# Mutating a minibinder against a Clostridium bacteriocin

The surface that this binder covers on its target, a bacteriocin from Clostridium, centres on a β-strand with backbone groups available for pairing. Around the strand lie helical segments bearing a tyrosine, an alanine and a serine, and loops that supply lysines and a phenylalanine.

Target sequence: MLVKFKNIGHSKKNFEKEIEEINYEKMLSCVTPYCCSSASSICFSFTNKEKTKGNVNANFHTIGYFEIVC

Starting binder, 94 residues: SIFDEPDVEVTFIMGRGYEIILIRNKKYGLARIDVIYPKDAMREIARRLRRDLGARVTIREEGEYAVLTNIMGVKDEDKISMFIMRALMLILNQ

In silico complex, binder last:
């Protein structure tokens, strides 16, 4: 699966990552290089019912966006 | 299914060692919160919801995990989700 990341972290980095499955650890490893926040404060909220896009969050604040391309 | 109801909004949150499903009725407000987490931490979150927000909360335990449901008695539903997330962060960072 290809995941497109937009505006990640303070640097507002845009990038794409190929991952085998969508889970917390895979998504976390994609974004941690660009985040100053501790890993335990990072979560992913899905904004559609298909669970194909959403927000990357740290400490209750949106720090970027993602879209899963099948 | 609940995902197909036109007035229902569902938010899925995936975090370290937890998942949250927020189900809102756009007209009537928060309908359901499911939080799946180790039961000791979930008991503490329920205790804090009751003590600090005056919430009435049902907790269901299955093995090592628990689910909070039927969170009632709180006027501002955004307070519930923010409170749960903050409590989880404190517990995880200890």
């Amino acid at each position: 699966m290809l995941v497109k990341f937009k505006n990640i972290g303070h640097s507002k980095k845009n990038f794409e990552k190929e991952i085998e499955e969508i889970n917390y650890e895979k998504m976390l490893s994609c974004v941690t290089p660009y985040c100053c926040s501790s890993a335990s404060s990072i979560c992913f909220s899905f904004t559609n019912k298909e669970k194909t896009k959403g927000n990357v969050n740290a400490n209750f604040h949106t720090i970027g966006y993602f879209e899963i391309v099948c | 299914s609940i995902f197909d109801e036109p007035d229902v909004e569902v938010t899925f949150i995936m975090g370290r060692g937890y998942e949250i499903i927020l189900i809102r009725n756009k007209k009537y407000g928060l309908a359901r919160i499911d939080v799946i987490y180790p039961k000791d931490a979930m008991r503490e979150i329920a205790r804090r919801l009751r003590r600090d927000l005056g919430a009435r909360v049902t907790i269901r335990e299955e093995g090592e995990y628990a689910v909070l449901t039927n969170i009632m008695g709180v006027k501002d539903e955004d307070k519930i989700s923010m409170f749960i997330m903050r409590a989880l962060m404190l517990i995880l960072n200890q």

The binder's first strand pairs with the target strand, with backbone hydrogen bonds from binder Phe12 and Met14 to target Phe46 and Phe44, respectively. Its second helix lies against target Ser40, Ser41 and Phe60, and binder Asp4 forms a salt bridge with target Lys49.

All structures here are computed, and each effect comes from comparing predicted interfaces rather than from measurement. Every mutant is made from the best design so far, called the incumbent, and judged against it.

## Met85→Val/Arg86→Met

Binder Met85 and Arg86 are neighbours in the second helix, and both rest against target Phe60. Relative to the incumbent, the double mutation is predicted to be neutral for binding, so the starting design stays.

The shorter Val85 only grazes target Cys43 and Phe60, while Met86 maintains the packing on the ring. Binder Met89 loses its contact with target Ser40. This patch apparently tolerates some loosening.

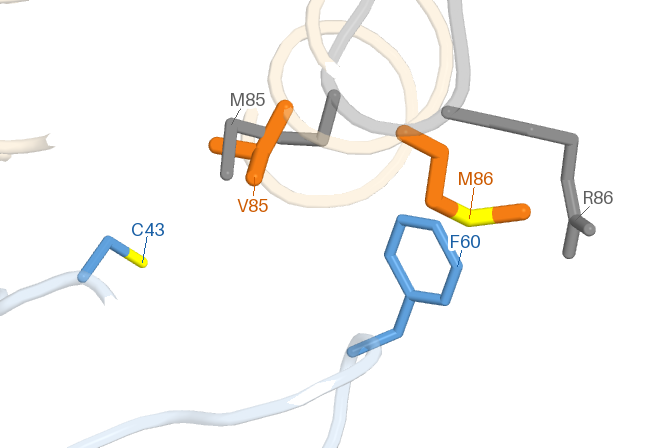
Met85→Val/Arg86→Met beside target Cys43 and Phe60, with old side chains in gray, new ones in orange and target residues in blue. These views use one predicted model apiece and draw its polar contacts as dashes; a bond that most other predictions lack is treated as absent in the text.

## Thr11→Met/Arg86→Asp

Binder Thr11, in the first strand, brushes target Ser45 and Phe46, while Arg86 leans on target Phe60. When both are changed, what follows for predicted binding is no net effect, and neither mutation is kept.

Met11 makes only glancing contact with Phe46, and Asp86 has no persistent partner on the target. Binder Leu88 now reaches Phe60, and binder Met89 gains target Asn59 while losing Ser40. The new contacts may offset those lost.

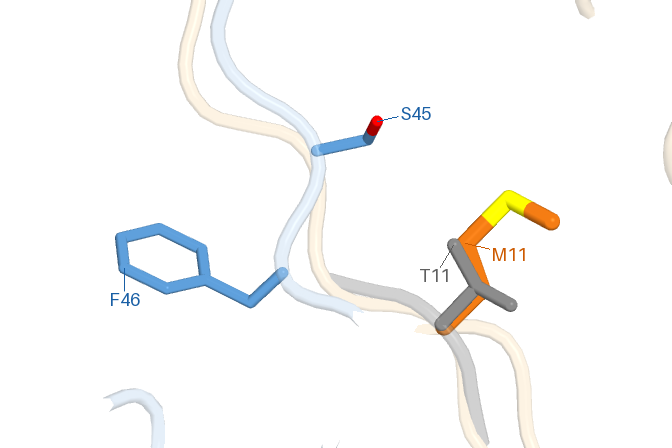
Thr11→Met beside target Ser45 and Phe46.

## Leu88→Ile

In the incumbent, Leu88 of the second helix makes no lasting contact with the target. Its mutation to isoleucine renders the binder more potent in the prediction, and this mutant becomes the incumbent.

Ile88 makes no lasting contact either. The side chain keeps its size and hydrophobicity but branches closer to the backbone; the contacts do not explain the gain.

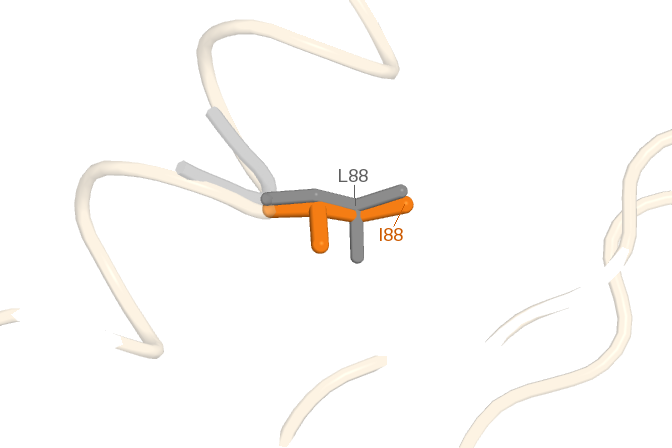
Leu88→Ile, with no target residue near enough to draw.

## Val10→Phe/Met14→Asp

Both positions lie in the binder's first strand. Val10 grazes target Phe46, whereas Met14 nestles among target Asn23, Tyr24, Phe44 and Phe46 and pairs with the Phe44 backbone. The predicted outcome for engagement of the target is a large loss, and the mutant is discarded.

It cannot be placed on the target with confidence. A plausible cause is Asp14, since a short, charged side chain is costly to strip of water and fills a largely aromatic pocket poorly. The added bulk of Phe10 may also contribute.

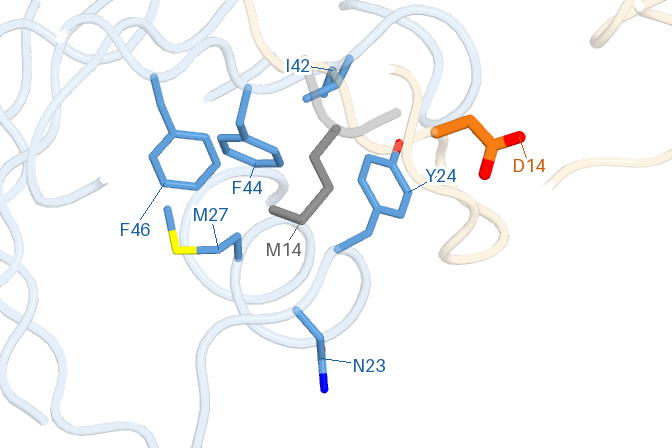
Met14→Asp, with the mutant laid onto the incumbent's pose, among target Asn23, Tyr24, Met27, Ile42, Phe44 and Phe46.

## Gly15→Tyr/Met89→Tyr

Binder Gly15, in the first strand, lightly touches target Tyr24, Ile42 and Cys43. Met89, in the second helix, lies against target Ser40, Ser41 and Phe60. The prediction places the double mutant far below the incumbent, which stays.

No reliable arrangement of the complex emerges. Glycine lets a backbone approach its partner closely, so a tyrosine there could force the chains apart. A rigid ring may also fit badly in place of the flexible Met89, and the two effects cannot be separated.

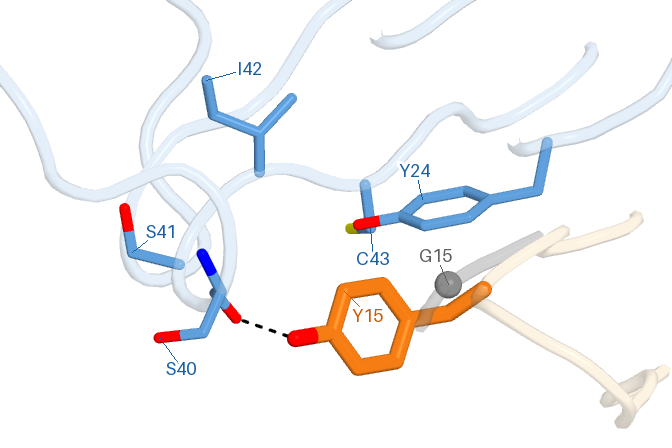
Gly15→Tyr beside target Tyr24, Ser40, Ser41, Ile42 and Cys43.

## Phe12→Trp/Ile23→Arg

Binder Phe12 pairs with the backbone of target Phe46 and packs against that residue and Lys51. Ile23, in the binder's second strand, has no regular contact with the target. In this binder, the two mutations greatly boost predicted binding, and both join Ile88 in the new incumbent.

Trp12 keeps the same partners, and Arg23 acquires none. Elsewhere, binder Pro6 gains a backbone hydrogen bond to target Lys49 and Ile88 settles on target Phe60. Binder Met82 and Arg86 leave Phe60, and Met89 leaves target Ser40. The binder seems to sit somewhat differently, but neither mutation alone can be credited.

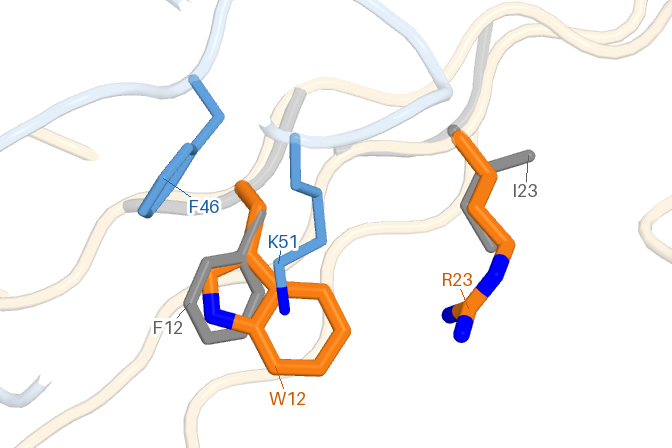
Phe12→Trp/Ile23→Arg, shown with target Phe46 and Lys51.

## Trp12→Thr/Arg86→Met

Binder Trp12 lies against target Phe46 and Lys51 and bonds to the Phe46 backbone, while Arg86 now lacks a consistent partner. The paired mutations are predicted to be beneficial for binding, and both are carried forward.

Thr12 preserves the contacts of the much larger tryptophan, Met86 stays unengaged, and binder Glu5 adds a backbone hydrogen bond to target Lys49. Position 12 evidently does not require a ring. Threonine favors β-strands and may steady the pairing, although a contribution from Met86 cannot be excluded.

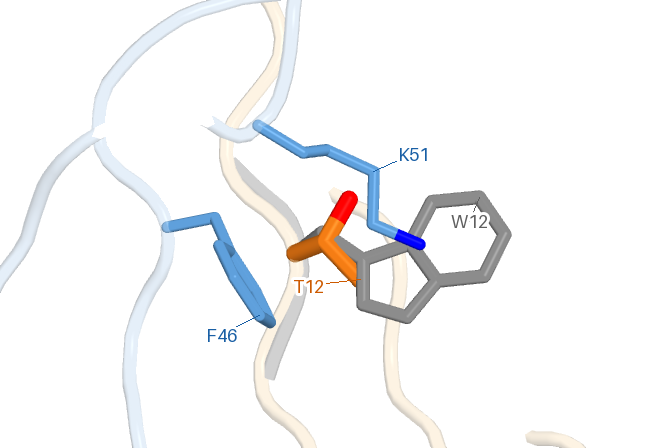
Trp12→Thr beside target Phe46 and Lys51.

## Thr58→Ser

Thr58, in the binder's fourth strand, has no sustained contact with the target. Changing it to serine has no net effect on computed binding, and the incumbent stands.

Ser58 is equally uninvolved, so the interface probably has no use for the missing methyl group.

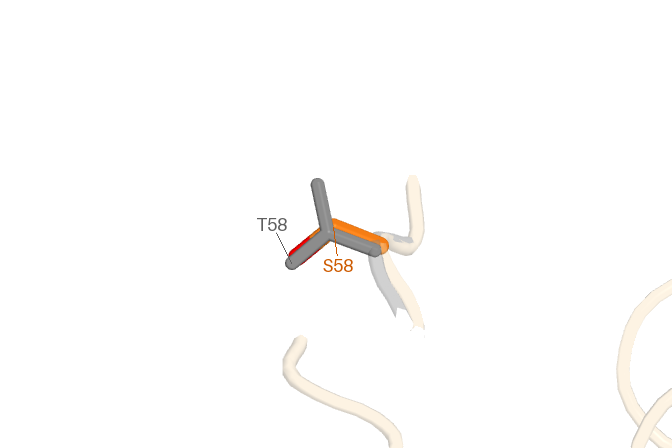
Thr58→Ser, with no target residue near enough to draw.

## Met85→Gln/Leu92→Asn

Along the binder's second helix, Met85 rests on target Phe60 and Leu92 on target Ser40. The two amides render the binder neither more nor less potent in the prediction, and they are not retained.

Gln85 still lies against the ring, and Asn92 forms a hydrogen bond to the Ser40 backbone. Such a bond replaces bonds to water, which may be why exchanging packing for it brings no evident profit.

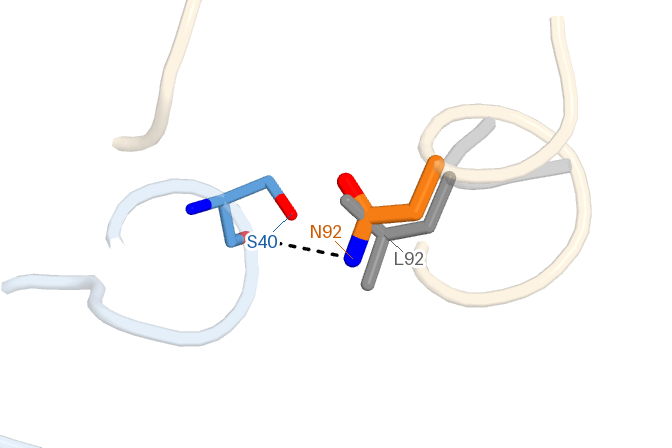
Leu92→Asn beside target Ser40.

## Gly15→Val

In the incumbent, Gly15 just brushes target Tyr24 and Cys43. The modelled outcome of placing valine here is a large loss of engagement, so glycine stays.

Val15 packs against Cys43, but binder Arg16 loses target Ala39 and binder Met89 loses target Phe60. A new salt bridge from binder Glu19 to target Lys51 does not compensate. This single mutation suggests that added bulk at position 15 acts as a wedge, which also fits the earlier mutant carrying Tyr15.

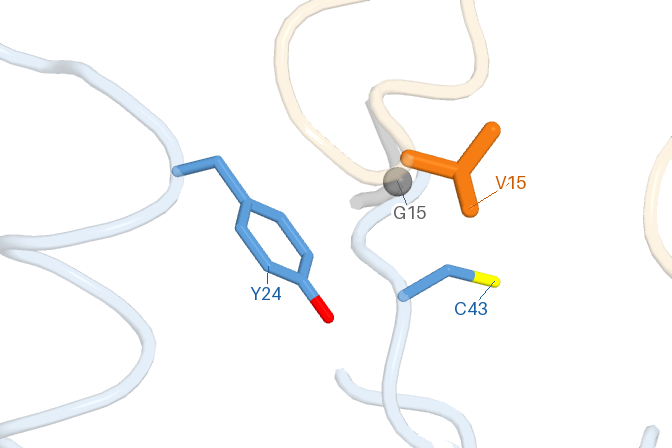
Gly15→Val beside target Tyr24 and Cys43.

## Met85→Leu

Binder Met85 contacts target Phe60 from the second helix. The prediction places the leucine mutant level with the incumbent, which is kept.

Leu85 packs against the same ring. Together with the mutants carrying valine and glutamine here, this suggests that position 85 demands no precise shape.

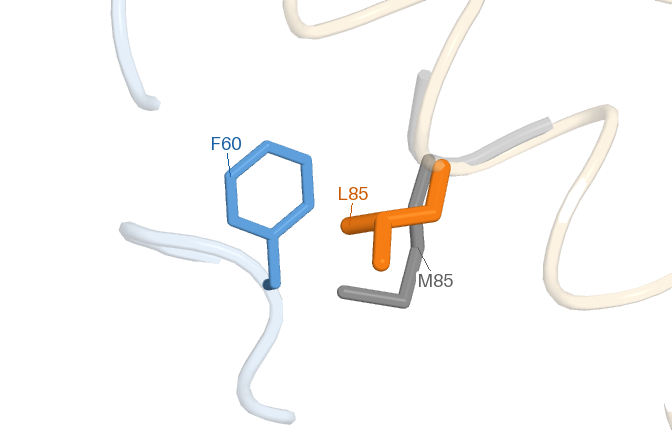
Met85→Leu beside target Phe60.

## Val8→Tyr/Thr12→Tyr

Val8, in the loop before the binder's first strand, makes a backbone hydrogen bond to target Lys49. Thr12 pairs with target Phe46 and touches both it and Lys51. In this binder, the two tyrosines reduce predicted binding and are dropped.

Both keep their predecessors' contacts, but the backbone bond from binder Glu5 to Lys49 disappears, perhaps because the loop shifts. Simple crowding at position 12 is a doubtful explanation, since phenylalanine and tryptophan both fit there. Either mutation could be responsible.

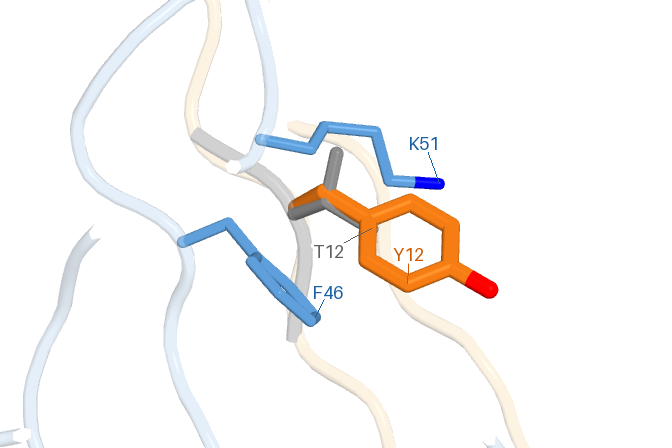
Thr12→Tyr beside target Phe46 and Lys51.

## Ile13→Glu

Binder Ile13 lies between the two backbone-paired residues of the first strand and covers target Cys43. Relative to the incumbent, glutamate is predicted to be strongly detrimental to binding, and isoleucine remains.

Glu13 instead contacts target Ser45 and forms a hydrogen bond with it. The second helix also changes its footing: binder Met82 and Met86 meet target Phe60, while Ile88 leaves it and Leu92 leaves target Ser40. The hydrogen bond probably cannot repay the lost nonpolar packing and the cost of bringing a charge into the interface.

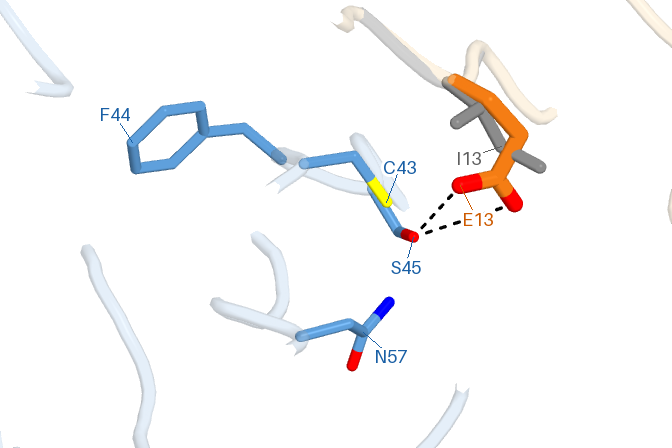
Ile13→Glu beside target Cys43, Phe44, Ser45 and Asn57.

## Arg16→Val

Arg16, in the loop after the binder's first strand, lies across target Tyr24, Ala39 and Ser40. When it is changed to valine, no net effect on binding is predicted, and the incumbent is unchanged.

Val16 retains Tyr24 and Ser40 but not Ala39. Neither the charge nor the full reach of arginine appears necessary.

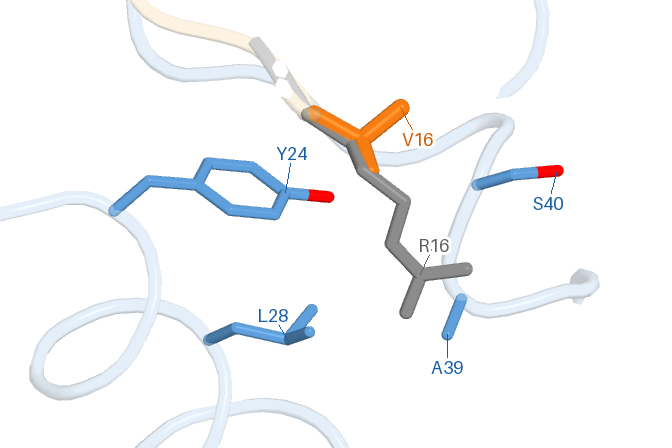
Arg16→Val beside target Tyr24, Leu28, Ala39 and Ser40.

## Leu92→Gln

Binder Leu92, near the end of the second helix, touches target Ser40. Glutamine leaves the binder's expected potency about the same and is not adopted.

Gln92 bonds to the Ser40 backbone, as asparagine does. A polar contact and nonpolar packing seem to be of similar worth here.

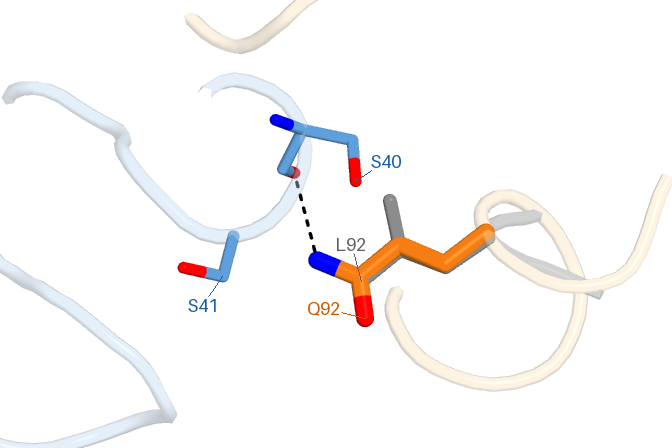
Leu92→Gln beside target Ser40 and Ser41.

## Arg16→Met

Binder Arg16 packs against target Tyr24, Ala39 and Ser40. In this binder, methionine does not appreciably alter predicted binding, so arginine stays.

Met16 keeps the same partners without a charge. As with valine, the result suggests that this position offers mainly a surface for packing.

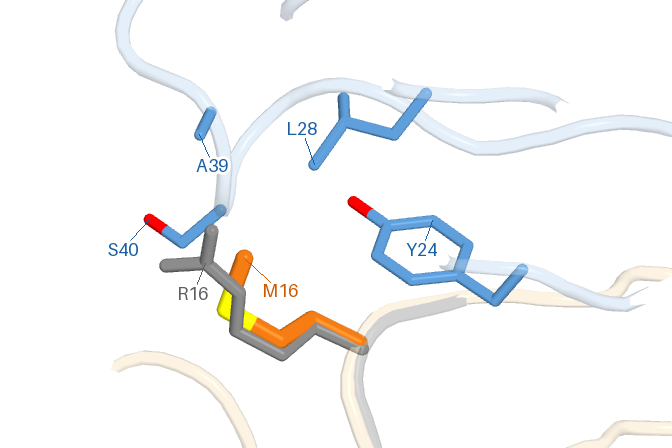
Arg16→Met beside target Tyr24, Leu28, Ala39 and Ser40.

## Phe12→Thr/Ile23→Arg/Arg86→Met/Leu88→Ile

The best design of the series differs from the start by these four mutations. Its predicted interface is confident and ranks far above that of the starting binder.

Final sequence: SIFDEPDVEVTTIMGRGYEIILRRNKKYGLARIDVIYPKDAMREIARRLRRDLGARVTIREEGEYAVLTNIMGVKDEDKISMFIMMAIMLILNQ

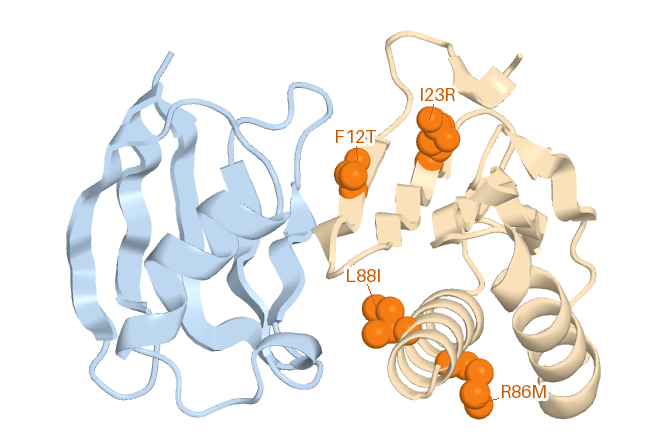
The whole final complex, with the target in pale blue, the binder in pale orange and the side chains that differ from the start as orange spheres.

Against this target, the predictions favor a binder strand that pairs with the backbone of target Phe44 and Phe46. Along it, they favor a nonpolar Ile13 over target Cys43, a long, hydrophobic Met14 among target Asn23, Tyr24, Met27, Phe44 and Phe46, and glycine at position 15. Threonine suffices at position 12. In the preceding loop, backbone hydrogen bonds from binder Glu5, Pro6 and Val8 to target Lys49 accompany the best ranking.

The second helix covers target Phe60 with Met85, Ile88 and Met89. Isoleucine is preferred to leucine at position 88, whereas position 85 accepts several uncharged side chains. Binder position 16 can pack through arginine, valine or methionine, and position 92 can meet target Ser40 with leucine or an amide. Arg23 and Met86 belong to the best design, but their individual worth is unresolved.

The predictions argue against added bulk at position 15, a negative charge at position 13 and probably at 14, and tyrosines at 8 and 12 together. They also favor preserving the close fit of the paired strands over adding a hydrogen bond or salt bridge at its expense.